Designing a nanobody against a Cytophagales nucleotidyltransferase

A glutamine stands on one helix of this target, a nucleotidyltransferase from Cytophagales, with proline, valine and leucine for neighbors. Its amide can both give and accept hydrogen bonds, which sets it apart from those oily side chains.

The target sequence: MKVLPRSVEKCLADYKDSLEELKDIRDLAKSKGLNEKLEQKIIRVFEITHELALTTIGEYFKKEGRKPFSGSRDATVDAFHEDLIDDGEGWLDMIICRIKYNPIYPEDYQPVLVQNILGRYIKLFENFERKMSAKLGD

The starting nanobody: EVQLVESGGGLVQPGGSLRLSCVGSGRILSESLLGWYRQAPGQEPEFLARIILGDFLSYADSVKGRFTISRDLAKSTVYLQMDYLKPEDTAVYYCNAYNSRSLEAAWGQGTQVTVSS

Modelled complex:
């Protein structure tokens, strides 16, 4: 009998599904326009996709015998150094944008985050999908 | 400094139309989040419309179907076409460019729109 831990392959599969949902929502927003409800959904699915990427990175390093990361920044830095992502600055920016609460600019920040997701972060996620798939022989 | 200049306001009867223009300096229109707001006396500014990446449009419910935002990067201009104007649309209209890295906004000085019979 085999205990099935959360494998890096399972994490990557879940990540691919989440990224595809995010891209489908982007296509809907392009055809139908944005509203507050759709923007909130874009942000929620973006956050899920980013967490799945970080989890996939963590499971990959765990499979390679490395210690667990204490935070998303450390995971991102190591992923860049191990050639799992090409744009370390962009991935760190995602961390900053996600956790940044600014009570002075709450509504103005949601459109900024949506613009970054649609214009930059989806491309970063697609790059990670390709690089991680290559690392796993997929 | 980033400068934005609105024009095209004026007095119009209910049901009428106006087209507002906002001319920007430098690279502001290609590098910023672009939108329109309005402010009536004694009220907080109200978001009206925004263009994201040239393809993604967002409108406030109060103006959806009546207002259309567009831009012309070659002319460094953002437009707001306003149709079926109502007295409630009376306000000073501002265009806005918002820098996502600095969280700073550039605002024009505004153009008055008055809708009155």
């Amino acid at each position: 009998m085999k205990v099935l831990p959360r494998s890096v392959e399972k994490c990557l599969a879940d990540y691919k599904d989440s990224l595809e949902e995010l891209k489908d929502i982007r296509d809907l927003a392009k055809s139908k326009g944005l509203n507050e409800k759709l923007e909130q959904k874009i942000i929620r699915v973006f956050e899920i996709t980013h967490e799945l990427a970080l989890t996939t990175i963590g499971e990959y390093f765990k499979k390679e015998g490395r210690k667990p990361f204490s935070g998303s920044r450390d995971a991102t830095v190591d992923a860049f150094h191990e050639d799992l992502i090409d744009d370390g600055e962009g991935w760190l920016d995602m961390i900053i944008c996600r956790i940044k609460y600014n009570p002075i600019y709450p509504e103005d920040y949601q459109p900024v985050l949506v613009q970054n997701i649609l214009g930059r972060y989806i491309k970063l996620f697609e790059n990670f999908e390709r690089k991680m798939s290559a690392k796993l022989g997929d | 400094e980033v400068q934005l200049v609105e024009s095209g306001g004026g007095l119009v009867q209910p049901g009428g139309s106006l087209r507002l223009s906002c001319v920007g300096s430098g690279r502001i229109l290609s590098e910023s989040l672009l939108g329109w707001y309005r402010q009536a006396p004694g009220q907080e500014p109200e978001f009206l419309a925004r263009i994201i990446l040239g393809d993604f449009l967002s409108y406030a419910d109060s103006v959806k179907g009546r207002f259309t935002i567009s831009r012309d990067l070659a002319k460094s201009t953002v437009y707001l076409q306003m149709d079926y104007l109502k007295p409630e649309d009376t306000a000073v209209y501002y265009c806005n460019a918002y820098n996502s890295r600095s969280l700073e906004a550039a605002w024009g000085q505004g153009t008055q729109v008055t809708v009155s019979s």

Every structure and binding outcome described here comes from computational prediction, not measurement. Residues are numbered sequentially along each chain, not by an antibody scheme. Each round mutates the baseline, the best nanobody so far, within its binding loops, CDR1 to CDR3.

Q: What does methionine in place of Arg50 do in CDR2?

A: It is computed to be unfavorable, so arginine stays. The mutation removes a positive charge, but neither version can be placed reliably on the target, leaving no contacts to explain the loss.

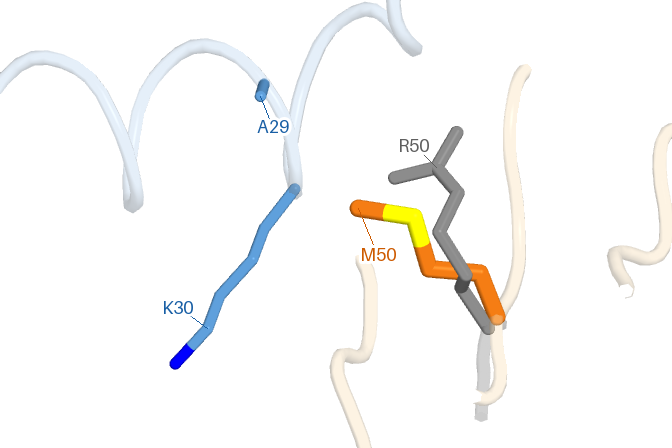
Methionine (new, orange) in place of Arg50 (old, gray) near target Ala29 and Lys30 (blue), with the old binder laid onto the new pose. Dashes in these pictures mark polar contacts in a single prediction; the text goes by what most predictions agree on, which may be fewer bonds.

Q: How about glycine in place of Leu103, in CDR3?

A: This is a predicted gain and becomes the baseline. The nanobody now takes a well-defined position, although Gly103 makes no consistent target contact. Shedding bulk or freeing the backbone may help indirectly.

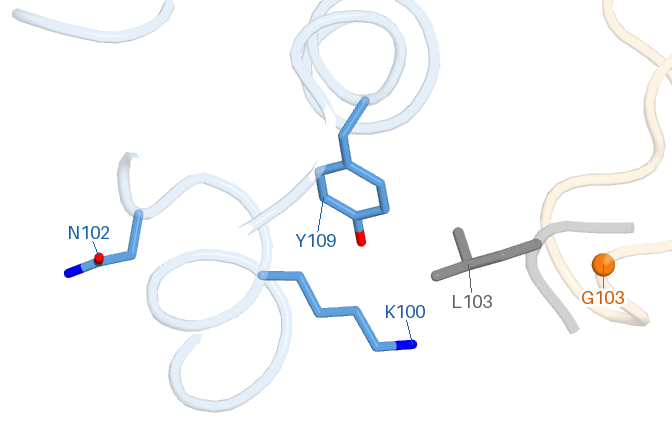
Glycine in place of Leu103, with target Lys100, Asn102 and Tyr109.

Q: What if CDR2 takes lysine in place of Arg50 and arginine in place of Ser58?

A: Computed binding goes down, and both are dropped. Arg50 rests against target Pro111 and Ser58 against target Leu34, whereas the variant's placement is uncertain. Either mutation could be responsible.

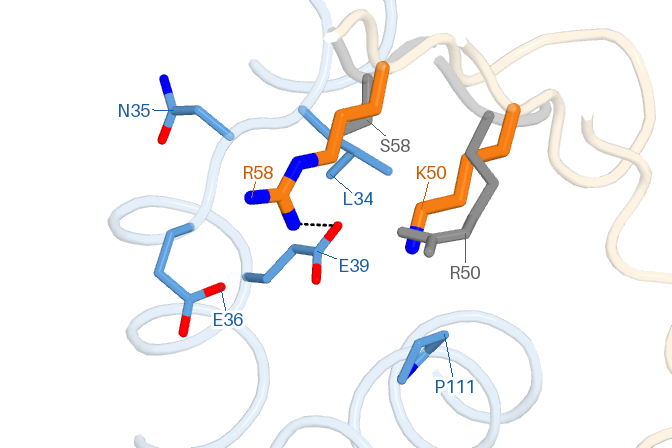
Lysine in place of Arg50 and arginine in place of Ser58, with target Leu34, Glu39 and Pro111.

Q: How does phenylalanine in place of Leu33 fare in CDR1?

A: It brings a large predicted loss. Leu33 nestles against target Pro111, Val112 and Gln115, the helix glutamine. With phenylalanine no convincing complex emerges, perhaps because the ring is too bulky for that spot.

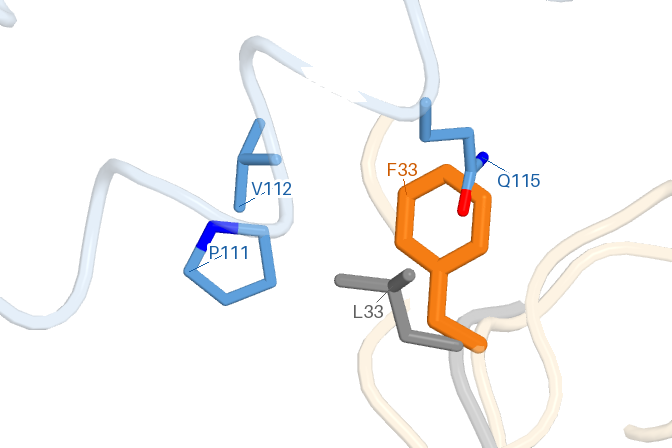
Phenylalanine in place of Leu33, laid onto the earlier pose, with target Pro111, Val112 and Gln115.

Q: What happens with lysine in place of Leu53, in CDR2?

A: The design ranks worse. Leu53 lies against target Gln115, Leu118 and Gly119. The charged replacement leaves the nanobody without a dependable position, so its own contacts are unknown.

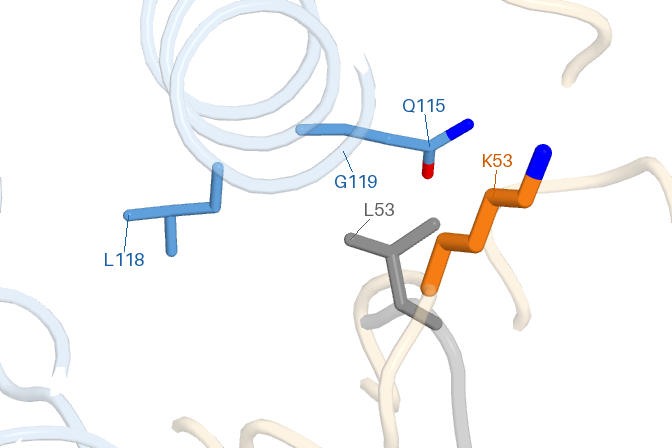
Lysine in place of Leu53, with target Gln115, Leu118 and Gly119.

Q: And isoleucine in place of Leu53?

A: This is also computed to be unfavorable, with the placement again unresolved. Isoleucine is similarly oily but branches closer to the backbone, so hydrophobicity alone seems insufficient here.

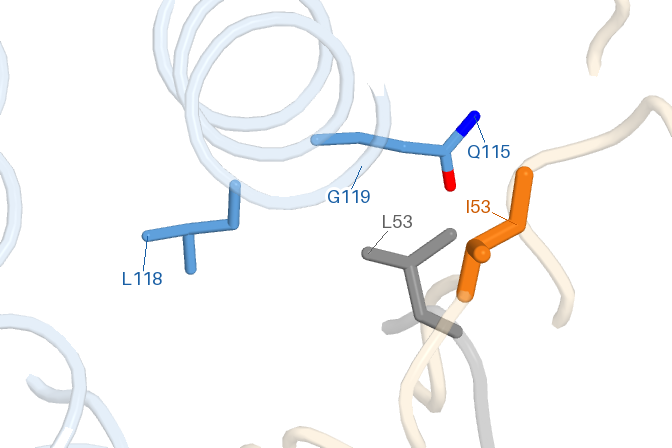
Isoleucine in place of Leu53, with target Gln115, Leu118 and Gly119.

Q: What about phenylalanine in place of Leu53?

A: Computed binding goes down, and leucine stays. The aromatic variant gives no trustworthy contacts to compare. In this baseline, the position appears sensitive to side-chain shape.

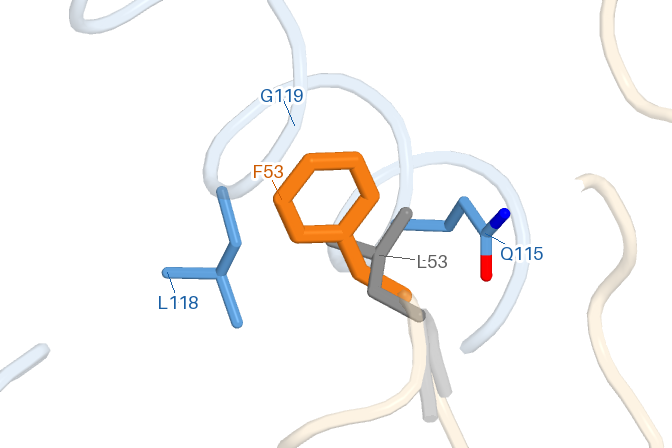
Phenylalanine in place of Leu53, with target Gln115, Leu118 and Gly119.

Q: What comes of leucine in place of Phe56 in CDR2, with threonine in place of Tyr98 in CDR3?

A: The pair ranks about the same and is not kept. Phe56 spans target Arg26, Ala29, Lys30, Leu34 and Leu118, while leucine reaches only Lys30 and Leu34. Tyr98 leans on target Val112, which threonine merely grazes.

Elsewhere, the nanobody's Asp55 loses its packing and salt bridge with target Lys30. However, its Leu53 gains a backbone hydrogen bond to target Gln115, and its Ser100 gains packing against Gln115 and a backbone hydrogen bond to target Asn116. These shifts may cancel out.

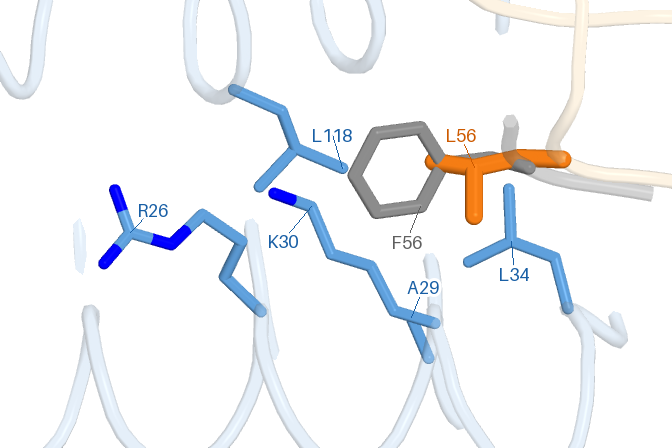
Leucine in place of Phe56, with target Arg26, Ala29, Lys30, Leu34 and Leu118.

Q: How does CDR2 respond to glycine in place of Phe56 and aspartate in place of Ser58?

A: The design ranks far worse and has no clear position. Glycine removes the ring's broad contact, and aspartate puts a charge where serine meets the target's oily Leu34. Both could hurt, but their effects cannot be separated.

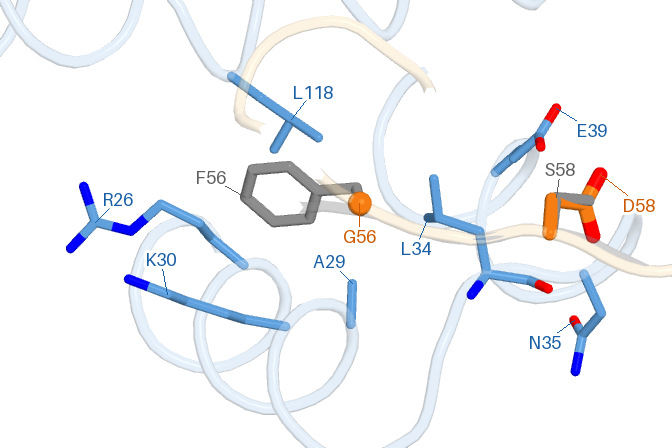
Glycine in place of Phe56 and aspartate in place of Ser58, laid onto the earlier pose, with target Lys30, Leu34 and Glu39.

Q: What does methionine in place of Ser100 do in CDR3?

A: Computed binding goes down sharply. Ser100 hydrogen-bonds to target Gln115, and methionine is longer and has no hydroxyl. Either difference might explain why the complex becomes uncertain.

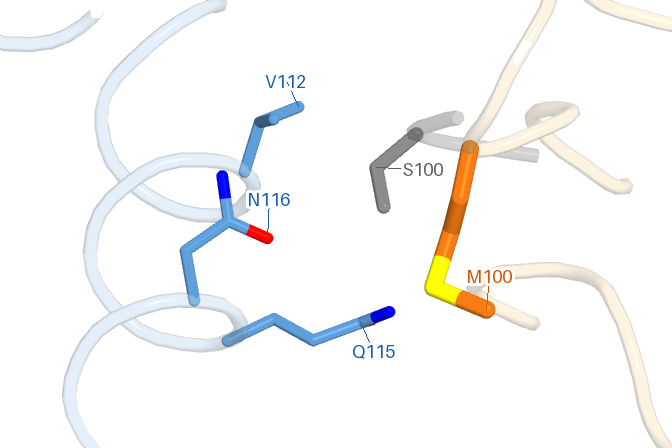
Methionine in place of Ser100, laid onto the earlier pose, with target Val112, Gln115 and Asn116.

Q: How about arginine in place of Tyr98?

A: It is computed to be favorable and joins the baseline. Arginine keeps the contact with target Val112 and adds a salt bridge to target Asp108. That pairing of opposite charges is the likely benefit.

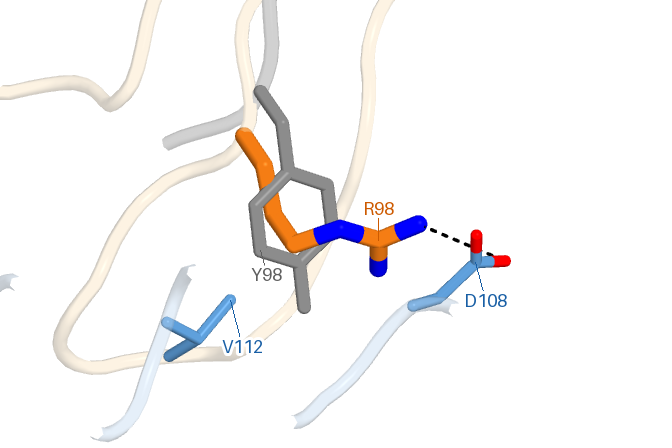
Arginine in place of Tyr98, with target Asp108 and Val112.

Q: What follows from alanine in place of Ser58, together with tyrosine in place of Arg98?

A: The predicted loss is large. Tyrosine cannot form the salt bridge, and alanine removes the hydroxyl from a serine that brushes target Leu34 and Glu39. The variant cannot be placed reliably, yet the previous baseline with Tyr98 can, suggesting that Ala58 contributes.

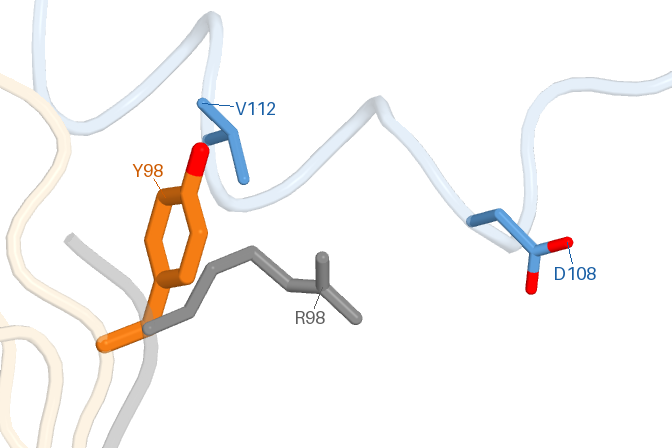
Tyrosine in place of Arg98, with target Asp108 and Val112.

Q: What happens with glycine in place of Ser32, in CDR1?

A: Computed binding is essentially unchanged, and serine stays. Both residues only skim target Gln115, so this side chain probably adds little.

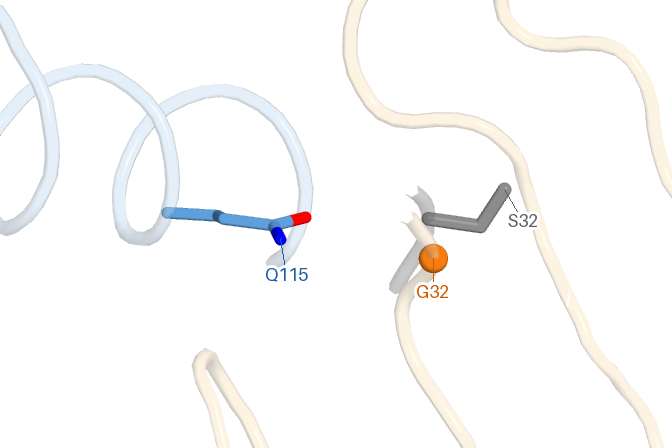
Glycine in place of Ser32, with target Gln115.

Q: And glycine in place of Leu57, in CDR2?

A: This is computed to be strongly unfavorable. Leu57 hydrogen-bonds to target Leu34, backbone to backbone. Glycine could in principle do the same, so the variant's ill-defined position may reflect a loop made too flexible.

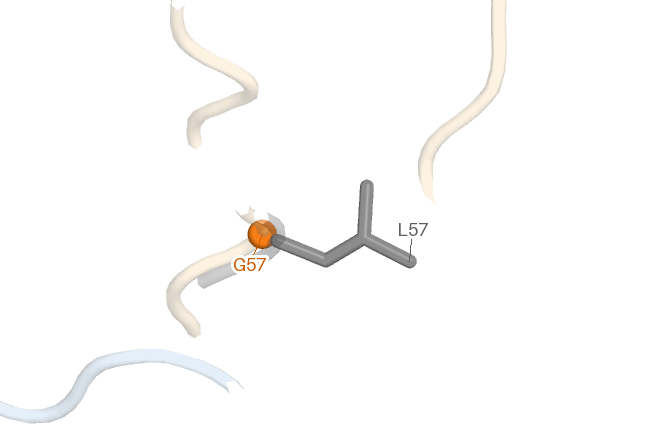
Glycine in place of Leu57, with no target residue near enough to draw.

Q: How does proline in place of Leu33 fare?

A: It brings a large predicted gain and is carried forward. Like leucine, proline sits against target Pro111, Val112 and Gln115. New backbone hydrogen bonds link nanobody Glu31 to target Gln115 and nanobody Arg101 to target Lys100, although Arg98 lets go of target Val112. The compact, rigid ring may hold CDR1 in a shape that seats the nanobody better.

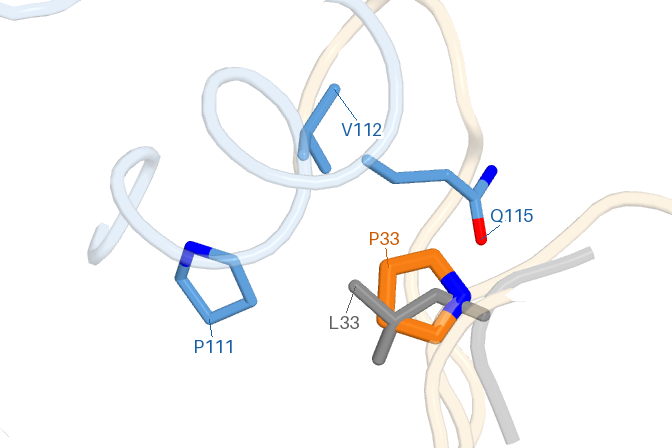
Proline in place of Leu33, with target Pro111, Val112 and Gln115.

Q: What if CDR2 takes leucine in place of Ile52 and lysine in place of Leu53?

A: Computed binding goes up, and both enter the baseline. Leu52 keeps isoleucine's contacts with target Val114 and Gln115 and also reaches Leu34. Lys53 gives up target Leu118 but stays against Gln115, adding a backbone hydrogen bond to it. Target Lys30 trades its packing and salt bridge with nanobody Asp55 for a hydrogen bond to the backbone of nanobody Gly54.

Lys53 alone ranks worse on an earlier baseline, so its effect may depend on its neighbors. Neither mutation can take sole credit.

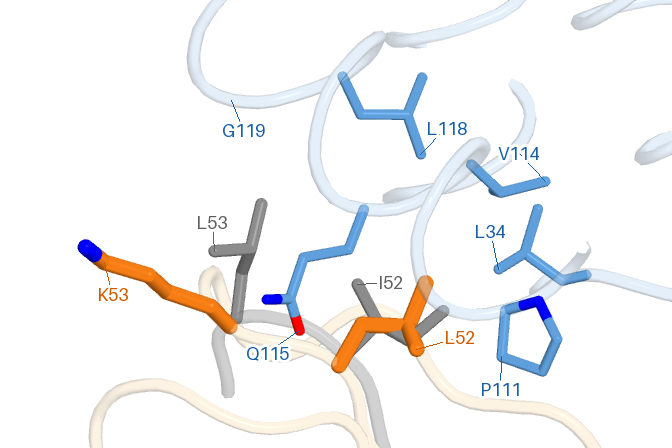
Leucine in place of Ile52 and lysine in place of Leu53, with target Leu34, Val114, Gln115 and Leu118.

Q: What does tryptophan in place of Arg50 do?

A: It ranks far worse, so arginine stays. Arg50 lies along target Pro111, while the tryptophan variant finds no clear position. Since methionine also loses, arginine's shape or charge may matter.

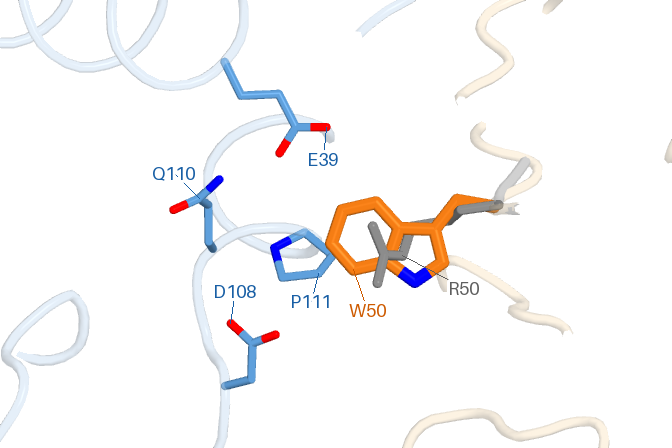
Tryptophan in place of Arg50, laid onto the earlier pose, with target Glu39, Asp108, Gln110 and Pro111.

The best design overall carries Pro33, Leu52, Lys53, Arg98 and Gly103. It ranks far better than the start, and its interface is predicted with confidence.

Its sequence: EVQLVESGGGLVQPGGSLRLSCVGSGRILSESPLGWYRQAPGQEPEFLARILKGDFLSYADSVKGRFTISRDLAKSTVYLQMDYLKPEDTAVYYCNARNSRSGEAAWGQGTQVTVSS

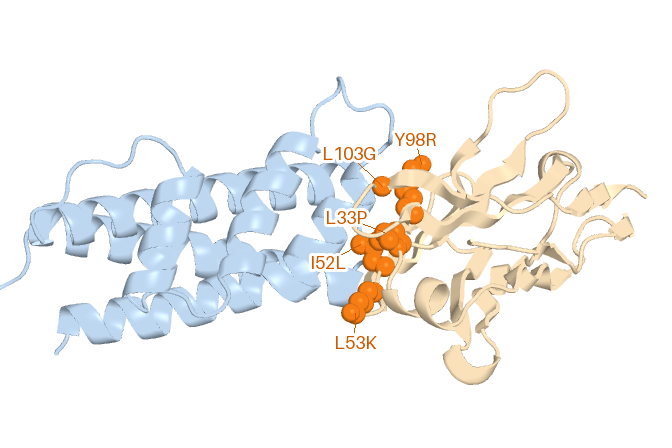
The whole final complex, with the target pale blue, the nanobody pale orange and side chains that differ from the start as orange spheres.

The predictions favor a binder that fits closely around target Gln115. That means a compact proline at nanobody position 33, leucine at 52 reaching across to target Leu34, and backbone hydrogen bonds from positions 31 and 53 to the glutamine. Nearby, they favor a broad hydrophobic side chain such as Phe56 over target Ala29, Lys30 and Leu34, supported by backbone hydrogen bonds from the nanobody's Gly54 and Leu57 and by a small, polar Ser58.

They also favor arginine at nanobody position 50, against target Pro111, and at 98, facing the target's acidic loop. In the final model, Arg98 forms its salt bridge with target Glu107 and rests against Asp108. Further along CDR3, the Arg101 backbone bonds to target Lys100 and Tyr109, and glycine is preferred to leucine at 103. The changes to avoid, by these predictions, are aromatic rings at 33, 50 or 53, methionine at 50 or 100, and glycine at 57, while any substitution at 53 is best judged together with its neighbors.